# Mutating a minibinder against a Myxococcota hydrolase

## The sequences and the site

The target, a hydrolase from Myxococcota: MKLVPANSVLVLVDIQERLVAAMSDERERVVKNAAILAEAADLLEIPVLVSEQYPRGLGGTVPALAAKLPESARVVKKVEFDACTNDAFRKALGAIGRSQVVLAGMEAHICVYQTARGLAAAGHEVHVPHDATCSRRLDHREQARGLWSAVGATPSITETVLFDWLGKAGGDAFKTISKLIR

The starting minibinder, 64 residues long: MSEMDKLEEELIEAYEKEKDIDPKKAQRAAEGIYYFFLKMYFKENGIDDEIYNMTEEDFKKFLN

Folding the sequences together gives this model.
């Protein structure tokens, strides 16, 4: 189904300094695309929910992404792989009350996959821009797209998400966001 | 401080030392930190997982 800003929440999973450092060569692309999604969400007033896995060891959300989060973004610390099993995350997601979830982060085949499964089981429409996900191994990220589809999530692309949200060419939001992706 | 706590600190220090000098060494240390998290998570939850039953010697390989 077409993504609509008023129905959307952006969920960013575990994009943390020392976890990103462990990722494949795709890690820089993921940080860039997550930051673009966050900036678009801020511009379009789409809520943002962030998870951090074991931040004592893995660090906080990377500065390049943190700088682009809307002021209202919520950050939830967790140790669960499926963020939906974390009580604070579930409560925050419920308070936001949006049916469409754009899901990005790492690892594509673990926390992203399991959270996509949990969100889909809870009745959310889940879109996963594959180029805003990574894993420690490229073949795990590649296989993860099939895992997302298997649980009813839609493997997507950052640009696909952005153009659905924008709906048309032209206007200030389009000009701003199109410059980010060029 | 336990030997495992000291090991976590060593892995973080190795990452911080190398992150602006040798990206491959930094990445290896970061992988060690992630496996350390998995080992501690399984231990705290009573999970007997031989695949993540890494010894101190195994973790020291991530420091190099």
């Amino acid at each position: 189904m077409k993504l609509v800003p008023a129905n959307s929440v952006l969920v960013l999973v575990d994009i943390q300094e020392r976890l990103v450092a462990a990722m494949s060569d795709e890690r820089e692309r993921v940080v860039k695309n997550a930051a673009i999604l966050a900036e678009a969400a801020d511009l379009l007033e789409i809520p943002v929910l962030v998870s951090e896995q074991y931040p004592r060891g893995l660090g906080g959300t990377v500065p390049a992404l943190a700088a682009k989060l809307p002021e209202s973004a919520r950050v939830v610390k967790k140790v669960e792989f499926d963020a939906c099993t974390n009580d604070a995350f579930r409560k925050a997601l419920g308070a936001i009350g949006r049916s469409q979830v754009v899901l990005a982060g790492m690892e594509a085949h673990i926390c992203v996959y399991q959270t996509a499964r949990g969100l889909a089981a809870a009745g959310h429409e889940v879109h996963v821009p594959h180029d805003a996900t990574c894993s420690r191994r490229l073949d795990h990220r590649e296989q993860a797209r099939g895992l997302w589809s298997a649980v009813g999530a839609t493997p997507s692309i950052t640009e696909t998400v952005l153009f659905d949200w924008l709906g048309k060419a032209g206007g200030d939001a389009f000009k701003t966001i199109s410059k980010l992706i060029r | 401080m336990s030997e495992m706590d000291k090991l976590e600190e060593e892995l973080i220090e190795a990452y911080e030392k190398e992150k602006d000098i040798d990206p491959k060494k930094a990445q290896r240390a970061a992988e060690g930190i992630y496996y350390f998290f998995l080992k501690m998570y399984f231990k705290e939850n009573g999970i007997d997982d031989e695949i993540y039953n890494m010894t101190e010697e195994d973790f020291k390989k991530f420091l190099n």

The site included helical stretches of the target around Arg18, Ala22 and Gly57, a strand residue, Gln53, and loops carrying Tyr54, Val79, Phe81, Glu107 and Arg136. The binder's first helix offered several charged side chains to this surface, and its second helix lay across it with mostly nonpolar and aromatic ones.

All structures and effects described here were computed by a prediction model, not measured, and real binding may differ. Each step mutated the parent sequence, meaning the best design so far, and was compared with it.

## Step 1: Glu16Lys

Predicted binding by the Glu16Lys variant resembled that of the parent sequence. Glu16, on the binder's first helix, had formed a salt bridge with target Arg18 while lying near the like charge of target Glu17. Lysine only grazed Arg18, and binder Tyr41 lost contact with target Val79. Losing an attraction and a repulsion together may have evened out. The mutation was not kept.

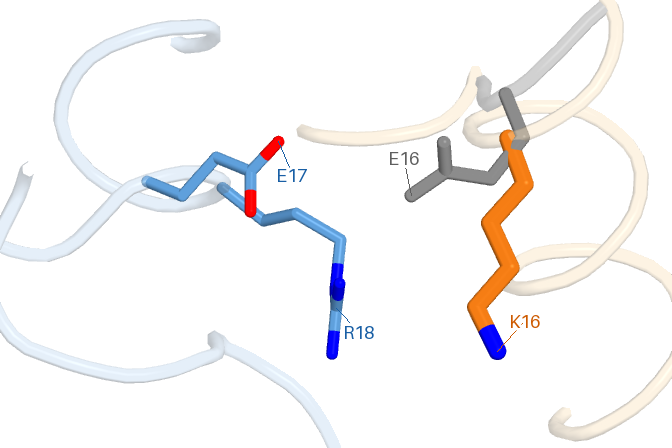
Glu16Lys beside target Glu17 and Arg18, with the old side chain gray, the new one orange and the target's residues blue. Throughout, dashed lines are the polar contacts of just the one model drawn; a bond that most other predictions lack is treated as absent in the text.

## Step 2: Ala30Arg and Phe37Tyr

Ala30Arg and Phe37Tyr together greatly diminished predicted binding. On the binder's second helix, Ala30 had rested against target Ala21 and Ala22, and Phe37 against target Gln53, Tyr54, Val79 and Phe81. The variant could not be placed reliably on the target. A long, charged arginine plausibly crowded the alanines, but this step could not separate the mutations. Both were dropped.

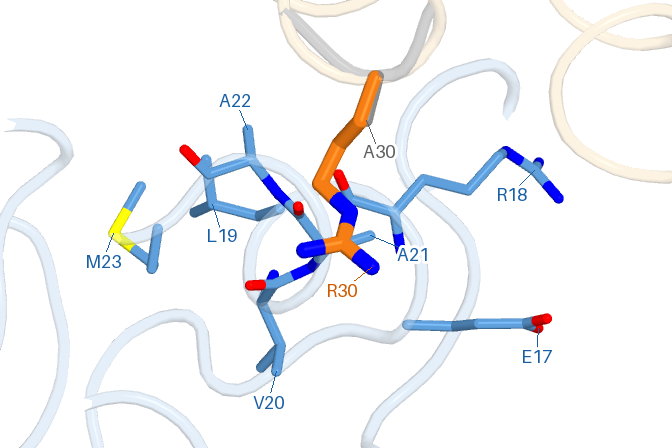
Ala30Arg near target Arg18, Ala21 and Ala22, with the variant laid onto the earlier design's pose.

## Step 3: Glu8Leu and Phe37Tyr

On this prediction, Glu8Leu with Phe37Tyr left binding about the same. Binder Glu8 had hydrogen-bonded to target Tyr54, whereas leucine lay against Tyr54 and Arg56. Tyr37 kept the ring's contacts with target Gln53, Tyr54 and Phe81 and formed hydrogen bonds to Gln53 and the Val79 backbone. Binder Phe36 also met Tyr54. Neither mutation was kept, but tyrosine's fit here pointed to Ala30Arg as the likelier problem in step 2.

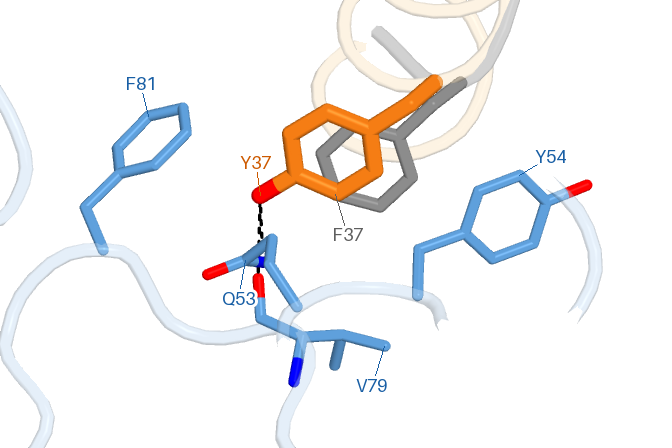
Phe37Tyr among target Gln53, Tyr54, Val79 and Phe81.

## Step 4: Glu18Tyr

According to the prediction, Glu18Tyr made the binder better at holding the target. Neither side chain at this first-helix position made a lasting contact with the target. Elsewhere, binder Tyr15 gained a hydrogen bond to target Glu17, and binder Met40 settled against target Tyr54. The benefit was therefore probably indirect, perhaps a small shift in how the helices sat. This variant became the parent sequence.

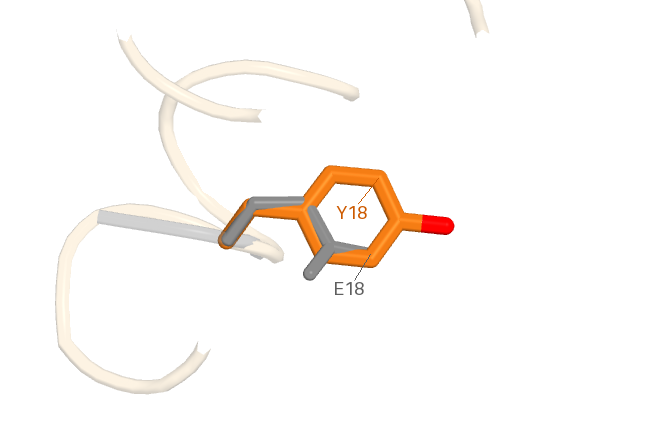
Glu18Tyr on the binder, with no target residue close enough to be drawn.

## Step 5: Met40Arg

With Met40Arg, the modelled binder gripped the target about as well as before. Methionine, on the second helix, had leaned on target Tyr54, and arginine hydrogen-bonded to that residue instead. Tyrosine offers both a ring and a hydroxyl, so one kind of contact may simply have replaced the other. Met40 was retained.

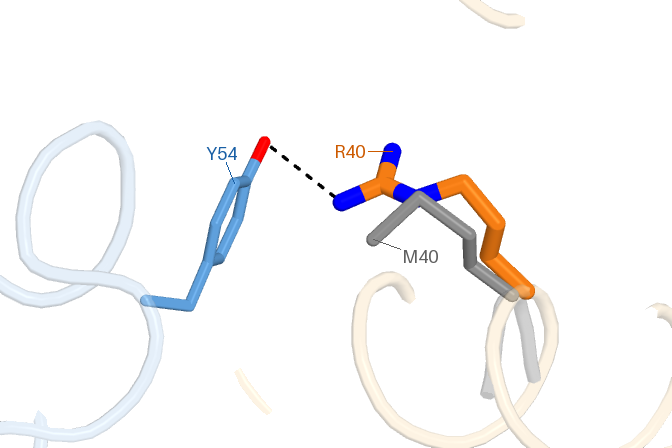
Met40Arg beside target Tyr54.

## Step 6: Ile12Asn and Phe37Val

Engineering in Ile12Asn and Phe37Val gave the target a far looser predicted partner. Binder Ile12 had only brushed target Arg18, Arg56 and Gly57, while Phe37 had spanned from target Gln53 and Tyr54 to Val79 and Phe81. No dependable complex emerged. Valine was probably too short to replace the ring, although a polar asparagine could also have unsettled the first helix. Both were discarded.

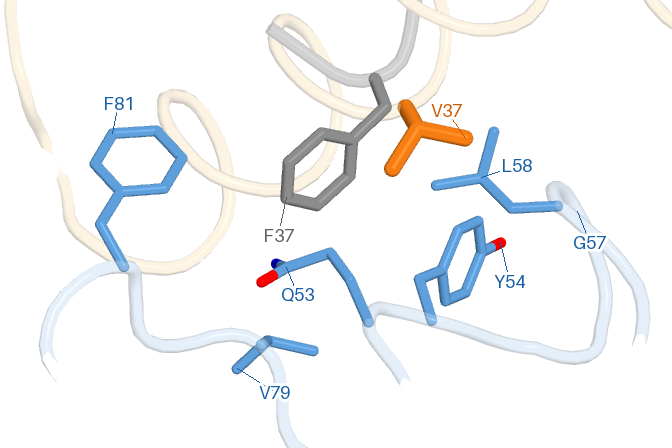
Phe37Val among target Gln53, Tyr54, Gly57, Leu58, Val79 and Phe81.

## Step 7: Glu8Tyr

Predicted binding by the Glu8Tyr variant trailed that of the parent sequence. Binder Glu8 had both hydrogen-bonded to and rested on target Tyr54, but tyrosine merely skimmed target Gly57. Binder Ile33, Phe37 and Met40 also lost contact with target Gly57, Val79 and Tyr54, respectively. Since leucine had been tolerated in step 3, alongside Phe37Tyr, the ring's bulk seemed a likelier cause than the lost charge. Glu8 stayed.

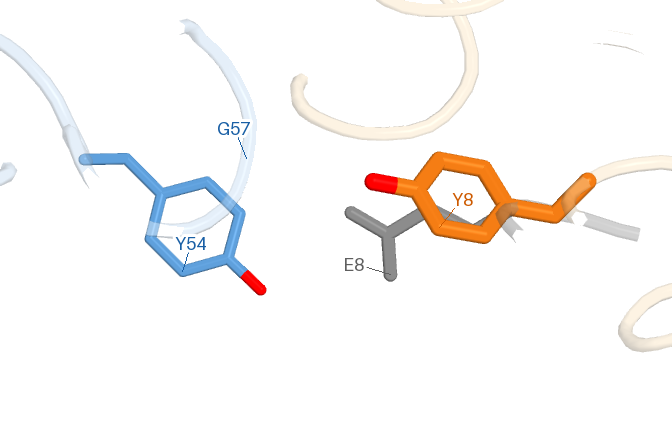
Glu8Tyr near target Tyr54 and Gly57.

## Step 8: Ile33Phe

Ile33Phe diminished predicted binding to the target. Isoleucine, on the second helix, had sat against target Gly57, and with phenylalanine the binder's position became uncertain. Glycine lets a neighbour approach the backbone closely, and that space may have been too shallow for a rigid ring. The mutation was set aside.

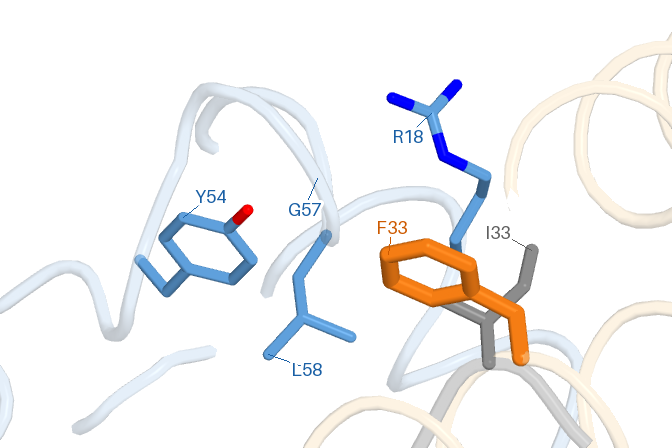
Ile33Phe near target Arg18, Tyr54, Gly57 and Leu58.

## Step 9: Ala30Ile

On this prediction, Ala30Ile made binding much weaker. The methyl group of binder Ala30 had fitted against target Ala21 and Ala22, and the isoleucine variant found no convincing placement. Because isoleucine is nonpolar too, the result suggested a limit on size, which would also explain the arginine variant of step 2. Ala30 was retained.

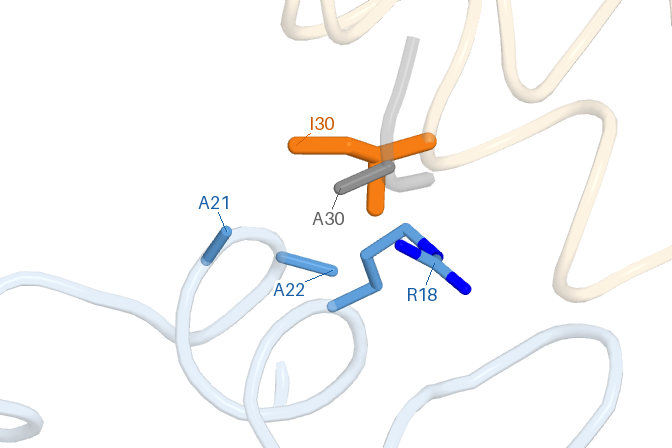
Ala30Ile beside target Arg18, Ala21 and Ala22.

## Step 10: Glu31Leu and Phe36Tyr

According to the prediction, Glu31Leu and Phe36Tyr, both on the second helix, improved the binder's hold on the target. Glu31 had touched target Ala22, and leucine kept that contact while also reaching target Arg136. Residue 36 made only glancing contact with target Tyr54 before and after, and binder Met40 lost its contact there.

Leucine may have suited the methyl group of Ala22 and the hydrocarbon stem of Arg136, but neither mutation was tested alone. Both entered the parent sequence.

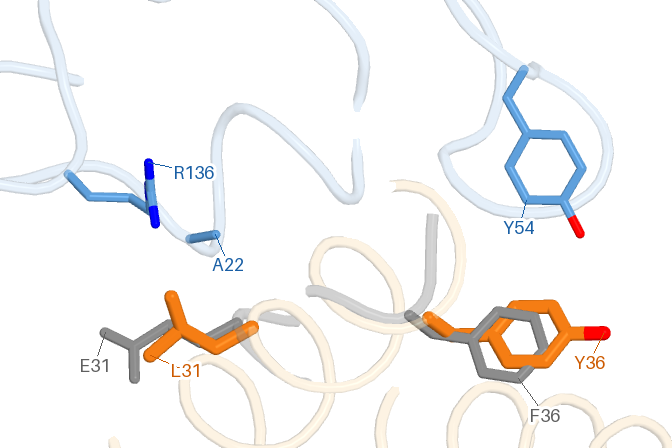
Glu31Leu and Phe36Tyr with target Ala22, Tyr54 and Arg136.

## Step 11: Glu9Gln

With Glu9Gln, the binder's predicted grip was about the same. Glu9, on the first helix, had been at the very edge of contact with target Arg56, and glutamine had no regular partner on the target. So marginal a charge pairing probably contributed little. The parent sequence was unchanged.

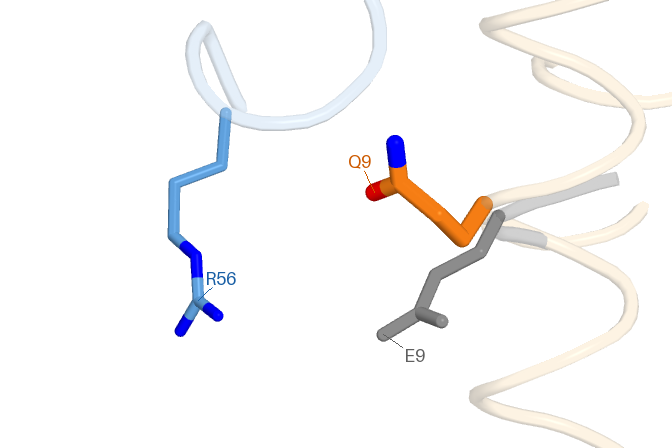
Glu9Gln near target Arg56.

## Step 12: Tyr35Lys

Introducing Tyr35Lys left the target with an essentially unchanged partner in the model. Binder Tyr35 had hydrogen-bonded to target Arg136 in the starting design, but in this parent it scarcely reached that residue, and the same was true of lysine. The loose contact may explain why a positive charge near arginine was tolerated. Tyr35 stayed.

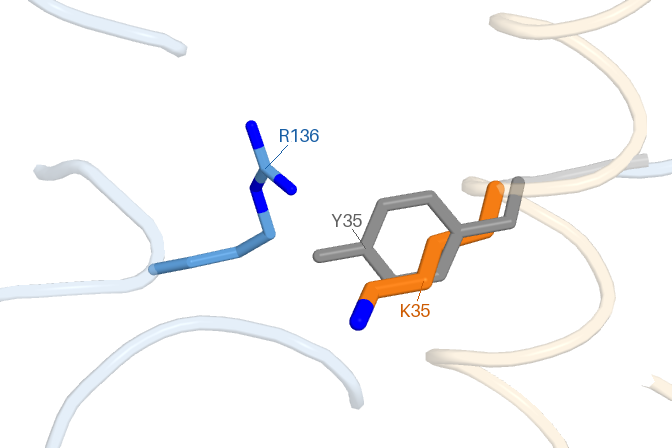
Tyr35Lys near target Arg136.

## Step 13: Gln27Ala and Phe37Leu

Predicted binding by the variant carrying Gln27Ala and Phe37Leu fell far below that of the parent sequence. Binder Gln27 had hydrogen-bonded to the backbone of target Ala21 and Met23, which alanine's side chain could not do; it only grazed Ala21. Leu37 touched target Tyr54 and Leu58 but gave up the ring's contacts with Gln53, Val79 and Phe81. Binder Phe42 also left Phe81. Either mutation could have caused the decline, and neither was kept.

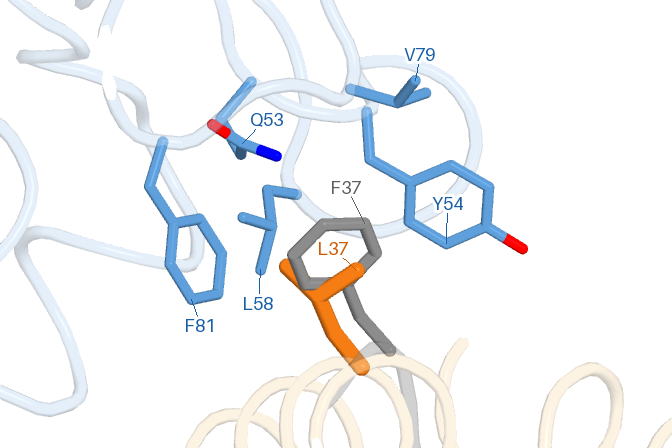
Phe37Leu among target Gln53, Tyr54, Leu58, Val79 and Phe81.

## Step 14: Phe37Arg

Phe37Arg sharply diminished predicted binding. The contacts of binder Phe37 with target Gln53, Tyr54, Val79 and Phe81 gave way to a complex that could not be modelled with confidence. A flexible, charged side chain presumably suited this largely nonpolar pocket poorly. This single mutation showed that position 37 mattered in its own right, and Phe37 was retained.

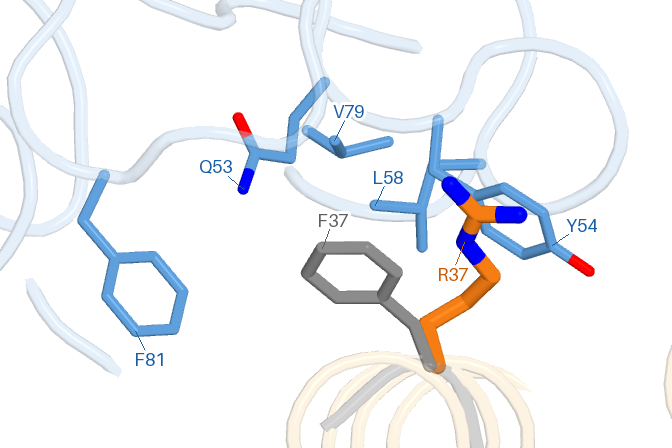
Phe37Arg among target Gln53, Tyr54, Leu58, Val79 and Phe81, with the variant laid onto the earlier design's pose.

## Step 15: Asp49Asn

On this prediction, Asp49Asn made binding stronger. Residue 49 lay in a binder loop and had no persistent target contact in either form. The only contact change was the loss of binder Phe42 from target Phe81, so the contacts did not explain the gain. The variant became the parent sequence.

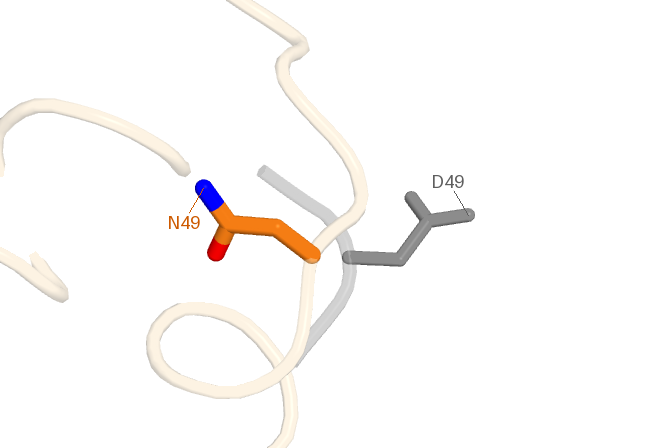
Asp49Asn on the binder, with no target residue near enough to be drawn.

## Step 16: Ala30Asp

According to the prediction, Ala30Asp made the binder much worse at holding the target. Where binder Ala30 had nestled against target Ala21 and Ala22, aspartate left no trustworthy bound arrangement. It probably added bulk in a tight space and put a charge against nonpolar methyl groups. The mutation was dropped.

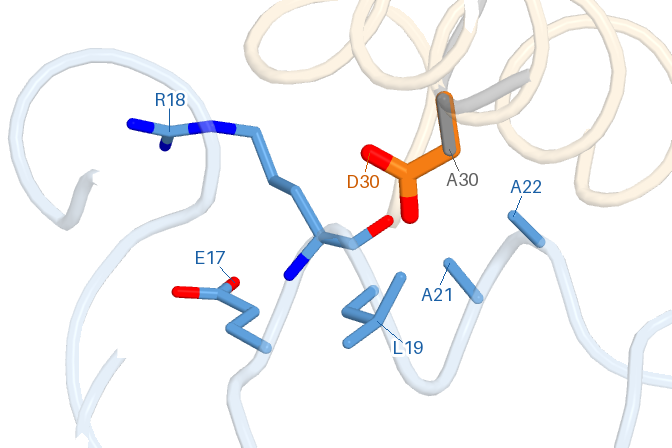
Ala30Asp near target Arg18, Ala21 and Ala22, with the variant laid onto the earlier design's pose.

## The final design

The best design came from step 15 and carried Glu18Tyr, Glu31Leu, Phe36Tyr and Asp49Asn. It was predicted to bind far better than the starting design, with a confidently modelled interface.

Its sequence: MSEMDKLEEELIEAYEKYKDIDPKKAQRAALGIYYYFLKMYFKENGIDNEIYNMTEEDFKKFLN

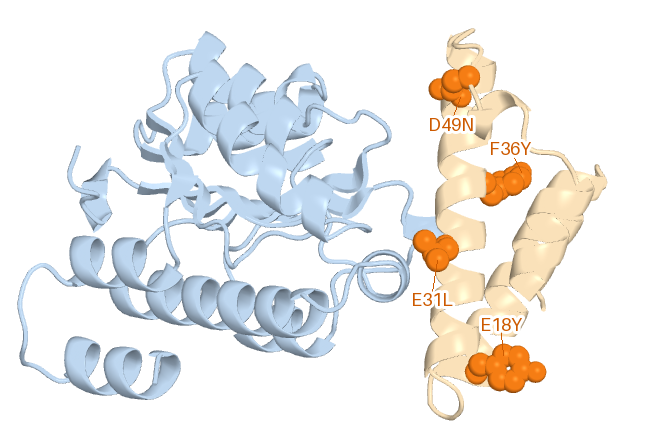
The whole final complex, with the target pale blue, the binder pale orange and the side chains that differ from the start as orange spheres.

## What this target wanted from a binder

The predictions favored a closely fitted second helix, with alanine at binder position 30 against target Ala21 and Ala22, isoleucine at 33 against target Gly57, and an aromatic ring at 37 among target Gln53, Tyr54, Val79 and Phe81. Phenylalanine served at 37, and tyrosine appeared acceptable. The predictions disfavored larger or charged residues at 30, aromatic bulk at 8 or 33, and arginine at 37. Valine and leucine at 37 also fared badly, though only in paired mutations.

Around this core, binder Gln27 hydrogen-bonded to the target backbone, Tyr34 hydrogen-bonded to target Glu107, and Leu38 and Tyr41 covered target Phe81. On the first helix, Glu8, Glu16 and Lys19 paired with target Arg56, Arg18 and Glu17, respectively. Most of these residues were never varied alone, so their individual importance remained uncertain.

Binder positions 9, 16, 35 and 40 tolerated the substitutions tried. The predicted gains came from Leu31 with Tyr36 and from Tyr18 and Asn49 outside the contact surface, so the predictions favored preserving the core and varying the residues around it.